# Designing a minibinder against an mRNA interferase

The target is an mRNA interferase from Alphaproteobacteria.

Target sequence: MTIPADRPHEPGDLILVDLDPVLGTEQRGKRPVLIISTLEMNTLTRRIIICPVTRNRDPWPTKVFLPEGLGADGAVLADQVRSIDRRARILRSLGTVPDPILAEVRAKVAALIGLQFDSETEESSAP

Starting binder: QLPSSFRELREDYMRKNGVKSEEEFMRPARQYQQDQEDENKSYDFNATIAEYERRKLERRAARQ

Co-folded model of the target and the binder:
Amino acid sequence: MTIPADRPHEPGDLILVDLDPVLGTEQRGKRPVLIISTLEMNTLTRRIIICPVTRNRDPWPTKVFLPEGLGADGAVLADQVRSIDRRARILRSLGTVPDPILAEVRAKVAALIGLQFDSETEESSAP
Amino acid sequence: QLPSSFRELREDYMRKNGVKSEEEFMRPARQYQQDQEDENKSYDFNATIAEYERRKLERRAARQ
Repeated sequence: MTIPADRPHEPGDLILVDLDPVLGTEQRGKRPVLIISTLEMNTLTRRIIICPVTRNRDPWPTKVFLPEGLGADGAVLADQVRSIDRRARILRSLGTVPDPILAEVRAKVAALIGLQFDSETEESSAP
Repeated sequence: QLPSSFRELREDYMRKNGVKSEEEFMRPARQYQQDQEDENKSYDFNATIAEYERRKLERRAARQ
């Protein structure tokens, strides 16, 4: 179940994209990324929301490791979530990730932007 | 069950990796920031494309 390069991409798709131009310490170059935006966004707009994949497997709170055998190797960087133009940057499809991986990445992005589902403490009420 | 903040993600990481204090957390935090620059410096476009082409050929050979 491969999606051609000129079709809307589903959440959970791995794609090879050109991230340049970038600034500072932003990931650059042609890199695998995971699409996390909904199919509705991916089809109704020219933008998709992605998280890039690093080959560095050192543990970090915002990394989600990819299982073996996928079209990309390493870990998804939930803290480097980004909106990109899908027509200008996409180079190739690399397959898909298992649903639990997509869910974990989305959950980490949600936590990083302050969404709460089962909030218990309110110590985050700092001004 | 699902994390609701970076604090919860950090605490889970620290527990799983034996990091016992916020002071100890700062070393991997600095390393994470440095890793991005290191990866950018070592980026190899030709190797990346070659790996993709190799996987494509392996999938084709497995079918025929």

All structures and outcomes here are computer predictions, and none was measured in a lab.

## Design 1

Problem: The starting binder is the first parent sequence, meaning the best design so far. How does F6I/Y13Q/F45Y, in helix 1 and a loop, compare with it?

Solution: It comes out behind in the prediction and is dropped. Helix 1 loses aromatic rings, but neither binder is placed reliably on the target, so contacts cannot explain the result.

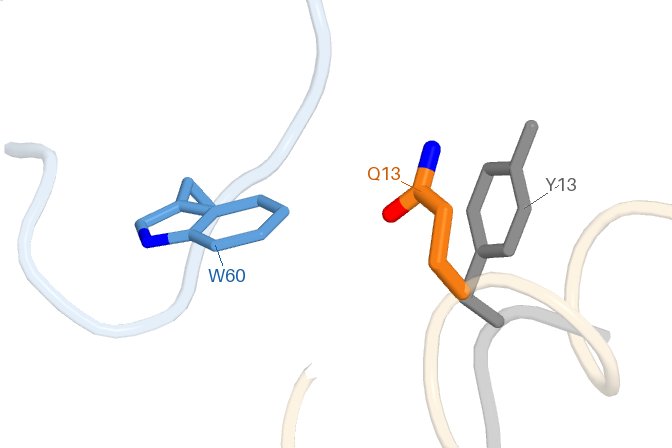
Y13Q near target W60, with the old binder laid onto the new pose, the old side chain gray, the new one orange and the target blue. Here and below, any dashes link polar atoms that lie close in one sampled model; the text follows the consensus of the predictions, so the two can differ.

## Design 2

Problem: What does N17L/F25V/Y43H do across helix 1, helix 2 and the following loop?

Solution: This design underperforms in silico, so the parent sequence stays. An amide turns hydrophobic and two aromatic side chains shrink, but with both placements uncertain, the cause is unknown.

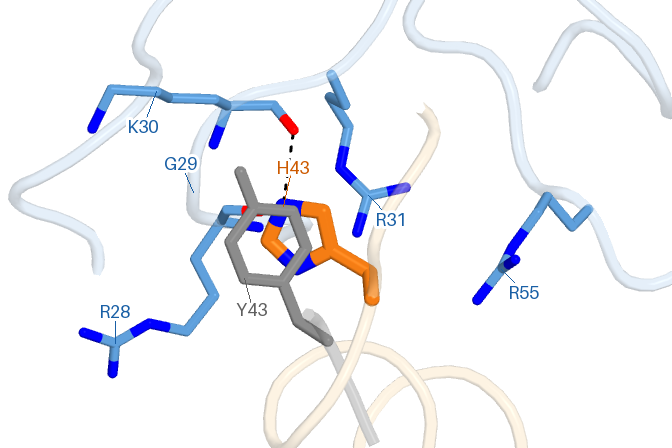
Y43H with target R28, K30, R31 and R55.

## Design 3

Problem: How does the binder fare with P28A/Y32H/I49Q in helices 2 and 3?

Solution: It comes out ahead in the prediction and becomes the parent sequence. A credible interface appears: binder H32 rests against target W60, A28 grazes the same ring, and Q49 hydrogen-bonds to the backbone of target G71. Removing proline may steady helix 2, though no swap is tested alone.

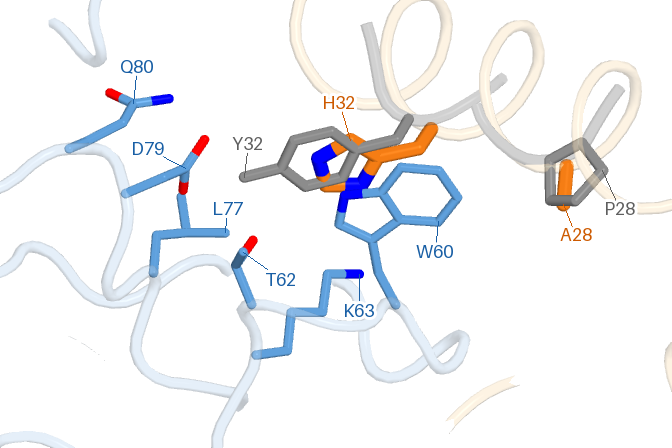
Y32H and P28A with target W60, K63, L77 and D79.

## Design 4

Problem: What follows from H32F/Q49N/Y52H in the same helices?

Solution: The design falls behind in the prediction and is set aside. In the parent sequence, Y52 lies against target A72 and D73 and bonds to the target backbone at G69 and L70, while Q49 reaches G71 and H32 meets W60. Afterward, the placement is uncertain. Shorter side chains at 49 and 52 may miss that backbone, but H32F could also contribute.

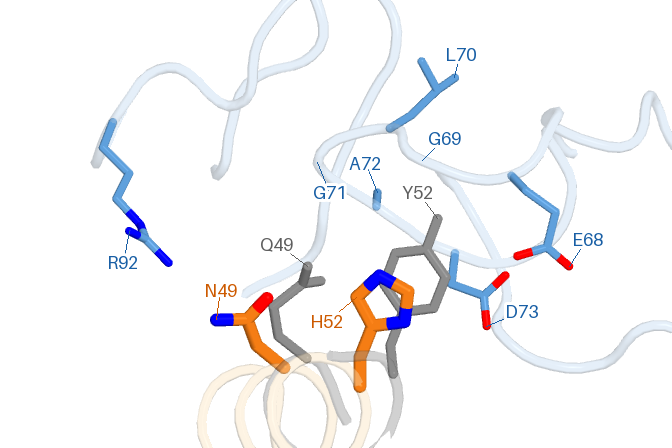
Y52H and Q49N with target G69, L70, G71, A72 and D73.

## Design 5

Problem: How does L9K/Y13F/E39R, in helices 1 and 2, compare?

Solution: It underperforms badly in silico and is discarded. Before the swaps, binder L9 touches target K108 and L112, Y13 covers target P59, W60 and P61, and E39 forms a salt bridge with target R31. No dependable placement survives. Reversing the charge beside R31 and adding one at a hydrophobic contact are both plausible causes.

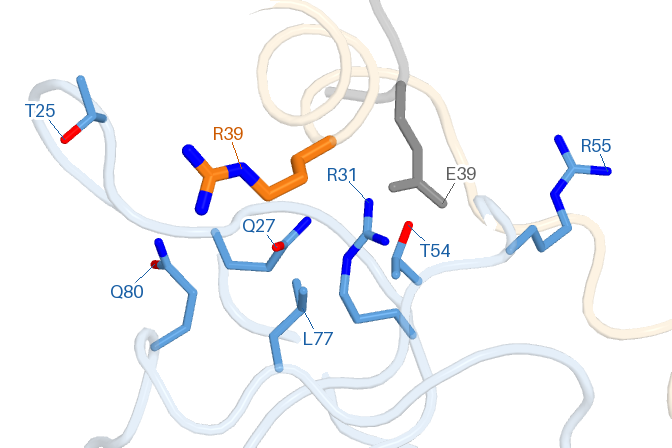
E39R with target R31, T54 and R55.

## Design 6

Problem: What happens when T48S removes a methyl group from the loop before helix 3?

Solution: The prediction is about level, and T48 stays. Threonine sits against target R55, whereas serine only brushes it, suggesting that this packing contributes little.

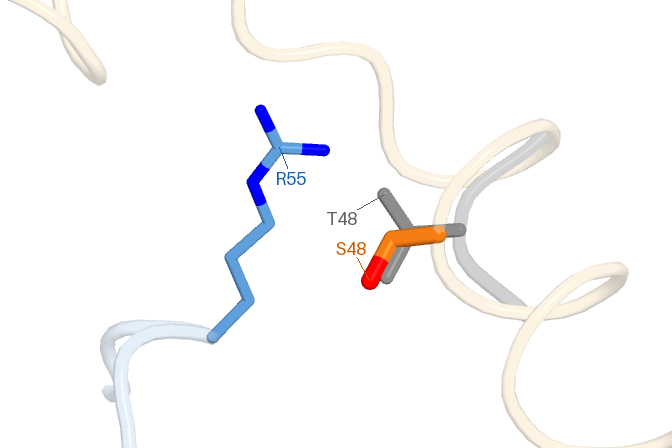
T48S beside target R55.

## Design 7

Problem: What is the effect of S4T/F25Y/D35L, in the opening loop and helix 2?

Solution: It roughly ties in silico and is not kept. Binder position 4 loosens against target Q116, position 25 keeps target W60 but loses P61, and L35 trades a hydrogen bond to target N56 for packing against D58. Relief of the repulsion between binder D35 and target D58, plus new backbone bonds to target R28, may offset the losses.

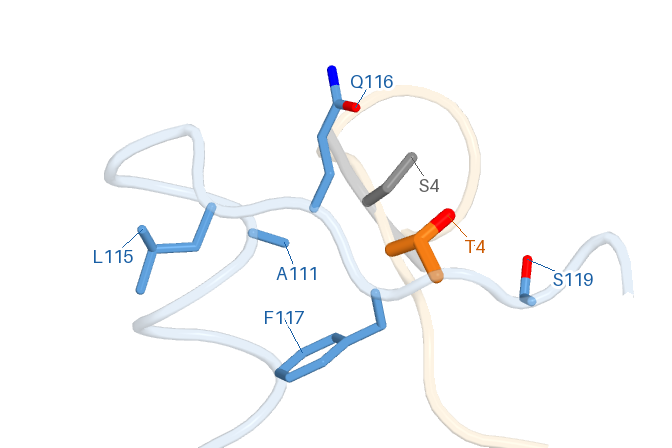
S4T with target A111, L115 and Q116.

## Design 8

Problem: How does L2G, near the binder's N terminus, fare?

Solution: The computed result hardly moves, so L2 remains. Glycine gives up leucine's contact with target A107, which appears dispensable.

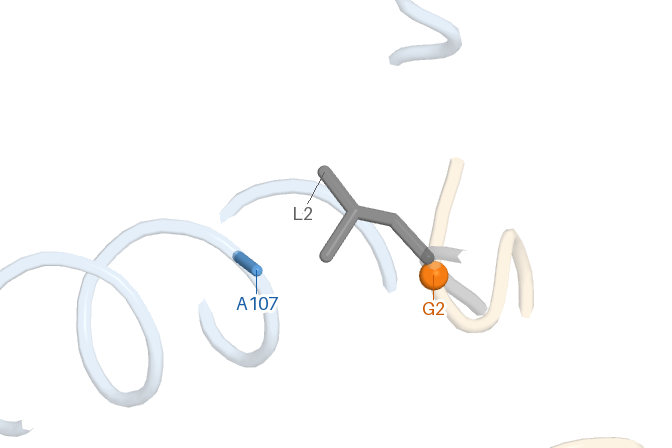
L2G beside target A107.

## Design 9

Problem: What happens when H32Y restores the original residue in helix 2?

Solution: The design draws level in the prediction, and H32 stays. Tyrosine retains target W60, extends to K63 and L77, and hydrogen-bonds to D79, all without evident benefit. The advance in design 3 therefore probably owes more to its other swaps.

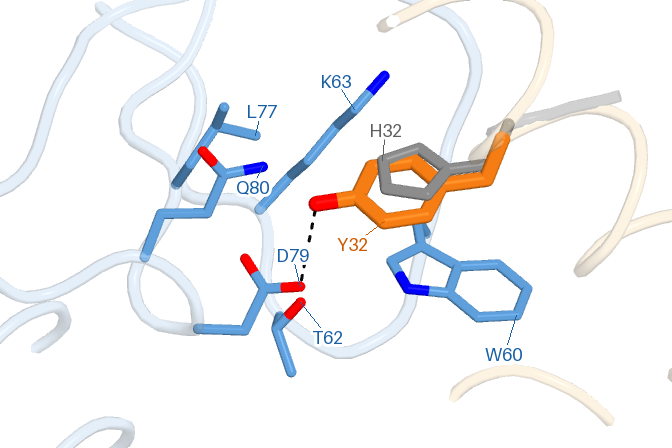
H32Y with target W60, K63, L77 and D79.

## Design 10

Problem: What does Q36H do in helix 2?

Solution: It makes little difference in silico and is not adopted. Glutamine's hydrogen bond to target Q80 gives way to a bond to the target's T25 backbone and packing against T25 and Q27. One polar arrangement seems to substitute for the other.

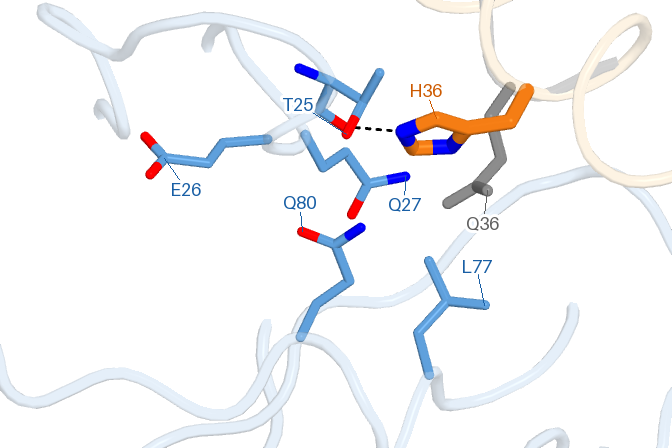
Q36H with target T25, Q27 and Q80.

## Design 11

Problem: How does A47M, in the loop before helix 3, compare?

Solution: It comes out far ahead in the prediction and becomes the parent sequence. Alanine has no lasting contact, whereas M47 bonds through its backbone to target R55. Binder F45, Q49 and Y52 also engage R55, as T48 releases it and Q49 leaves target G71. Methionine's side chain does not directly explain this, but it may favor a loop shape that fits around the arginine.

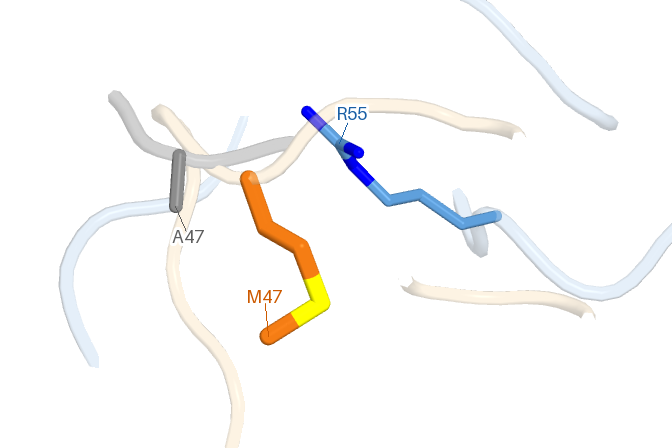
A47M beside target R55.

## Design 12

Problem: What comes of Q33S/F45Q/R60N, spanning helix 2, the loop and helix 3?

Solution: The design lands far behind in the prediction and is dropped. Binder F45 covers a hydrophobic patch of target L16, P32 and L94; glutamine leaves it for K30, although the backbone bond to R55 persists. Binder R60's salt bridge to target D58 also disappears. Either loss seems a likelier cause than Q33S, at a position with almost no target contact.

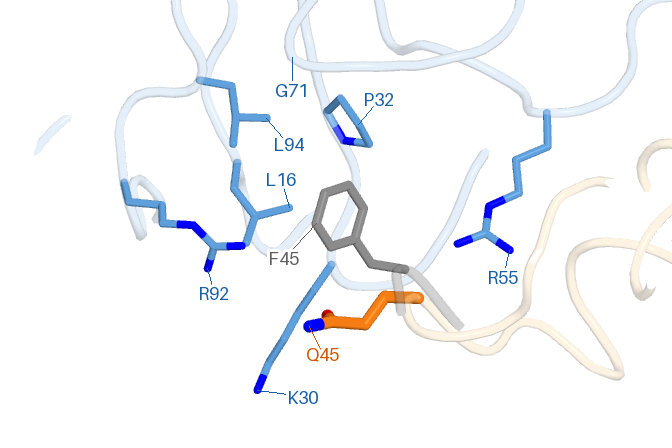
F45Q with target L16, K30, P32 and L94.

## Design 13

Problem: How does L9F/E39D/Q49Y, with a swap in each helix, perform?

Solution: It underperforms heavily in silico, leaving the parent sequence in place. Binder E39 hydrogen-bonds to target T54 and the R55 backbone, while the shorter D39 only skims R31 and T54. Binder Y49 keeps target R57 but loses the R55 backbone bond, and F9 exchanges target L112 for A111. The lost bonds may be responsible, though the swaps cannot be separated.

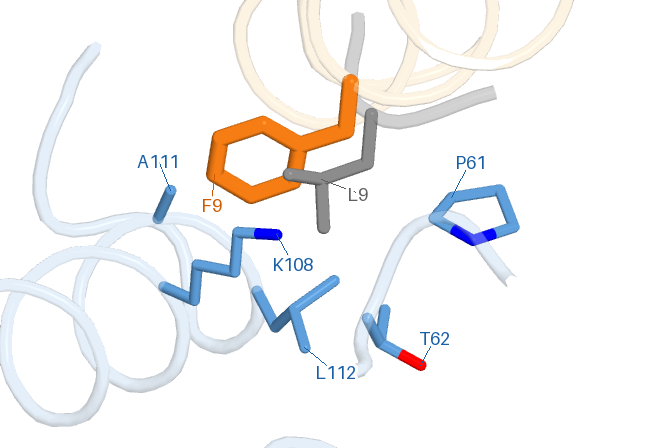
L9F with target K108, A111 and L112.

## Design 14

Problem: What does the loop swap F45Y do alone?

Solution: The prediction is essentially unchanged, and F45 stays. Tyrosine preserves the packing with target L16, P32 and L94 and adds a bond to the G71 backbone. The shared ring probably matters more than the hydroxyl.

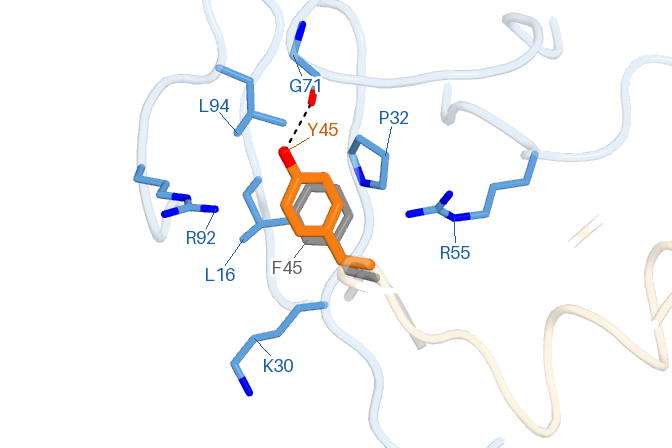
F45Y with target L16, P32, G71 and L94.

## Design 15

Problem: How does N40M, late in helix 2, fare?

Solution: It runs about even in silico and is not kept. Asparagine hydrogen-bonds to target R31; methionine lies against that arginine and bonds through its own backbone, apparently a fair exchange.

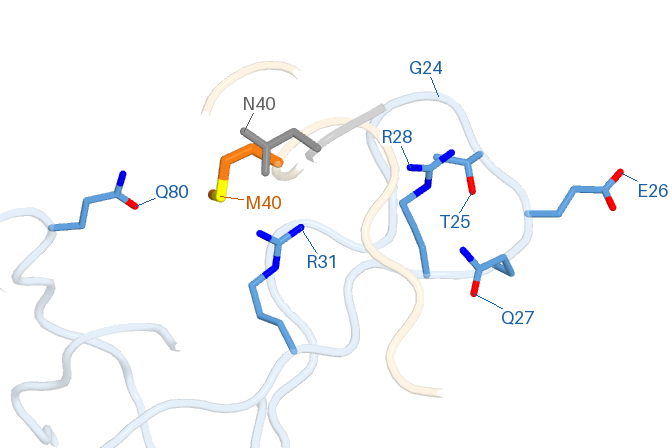
N40M with target Q27, R28 and R31.

## Design 16

Problem: What does H32Y do in helix 2 now that the parent sequence carries M47?

Solution: Again the prediction shows no real change, and H32 remains. Tyrosine adds target K63, L77 and D79 to the W60 contact, while binder K56 loses its bond to target N56. Either ring seems adequate here.

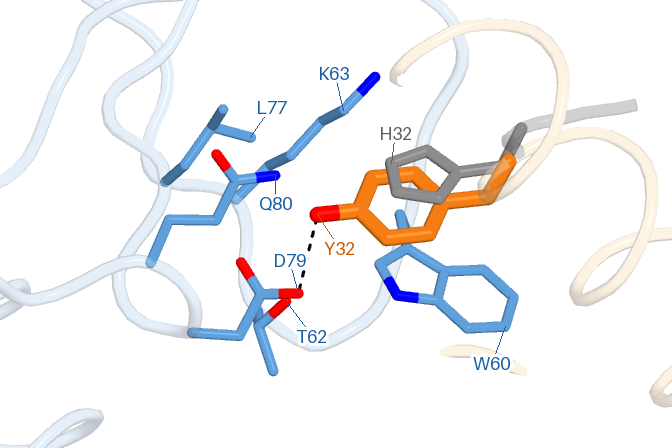
H32Y with target W60, K63, L77 and D79.

## Design 17

Problem: What is the effect of E39H in helix 2?

Solution: The design comes out far behind in the prediction and is discarded. Histidine keeps the bond to the target's R55 backbone and gains one to R31, but loses T54. This isolated swap suggests that glutamate's reach and negative charge suit a site flanked by arginines, consistent with designs 5 and 13.

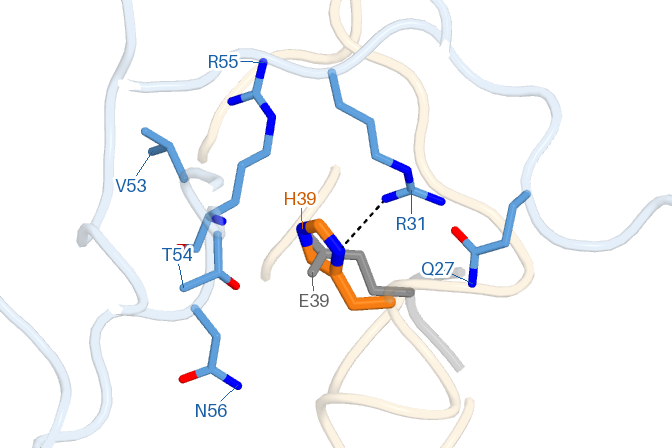
E39H with target R31, T54 and R55.

## Design 18

Problem: How does N40D, in helix 2, compare?

Solution: It outperforms the parent sequence in silico and is kept. Asparagine's hydrogen bond to target R31 becomes a salt bridge, with packing and a backbone bond, and binder D44 gains a backbone bond to target R55. Since uncharged methionine makes similar contacts with R31 without benefit, the negative charge is the likely advantage.

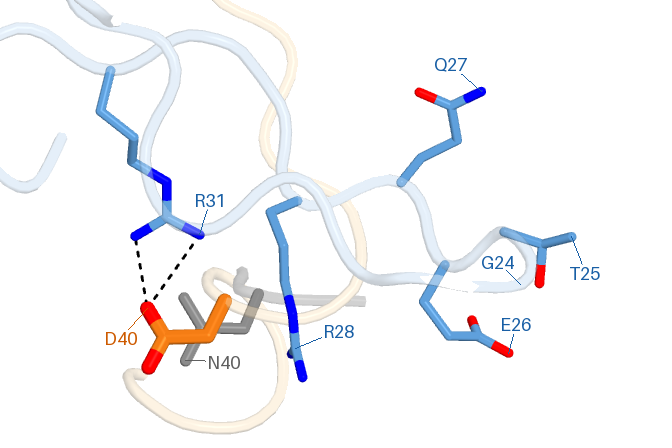
N40D with target Q27, R28 and R31.

## What this target wants from a binder

The best design carries P28A/Y32H/N40D/A47M/I49Q and comes out far ahead of the starting binder in the prediction.

Final sequence: QLPSSFRELREDYMRKNGVKSEEEFMRAARQHQQDQEDEDKSYDFNMTQAEYERRKLERRAARQ

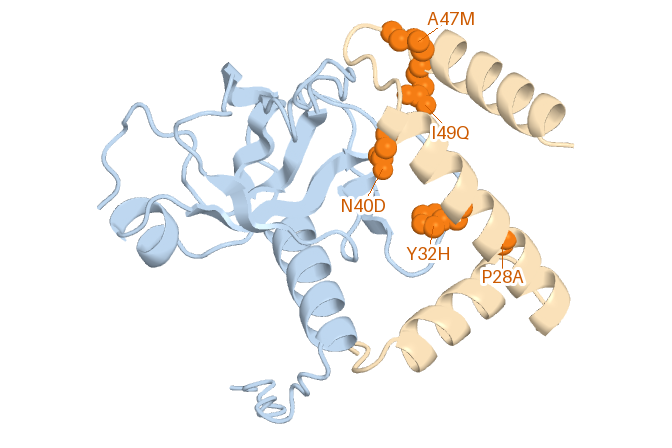
The final complex, with the target pale blue, the binder pale orange and side chains that differ from the start as orange spheres.

The predictions favor glutamate at binder position 39, reaching target T54 and the R55 backbone, and aspartate at 40, pairing with target R31. They also favor methionine at 47, in a loop whose backbone engages target R55. Single swaps support all three choices.

Less direct evidence supports phenylalanine or tyrosine at 45 over the target's L16, P32 and L94 patch, leucine at 9 against target K108 and L112, glutamine at 49 beside target R55, and arginine at 60 opposite target D58. In the modelled complex, binder rings at 13, 25 and 32 gather around target W60, and helix 2 probably does better without proline at 28.

The swaps tried alone at binder positions 2, 32, 36 and 48 change little, so extra contacts need not improve a prediction. Avoid replacing E39, and be wary of combinations that put polar side chains at 9 or 45 or remove the charge at 60.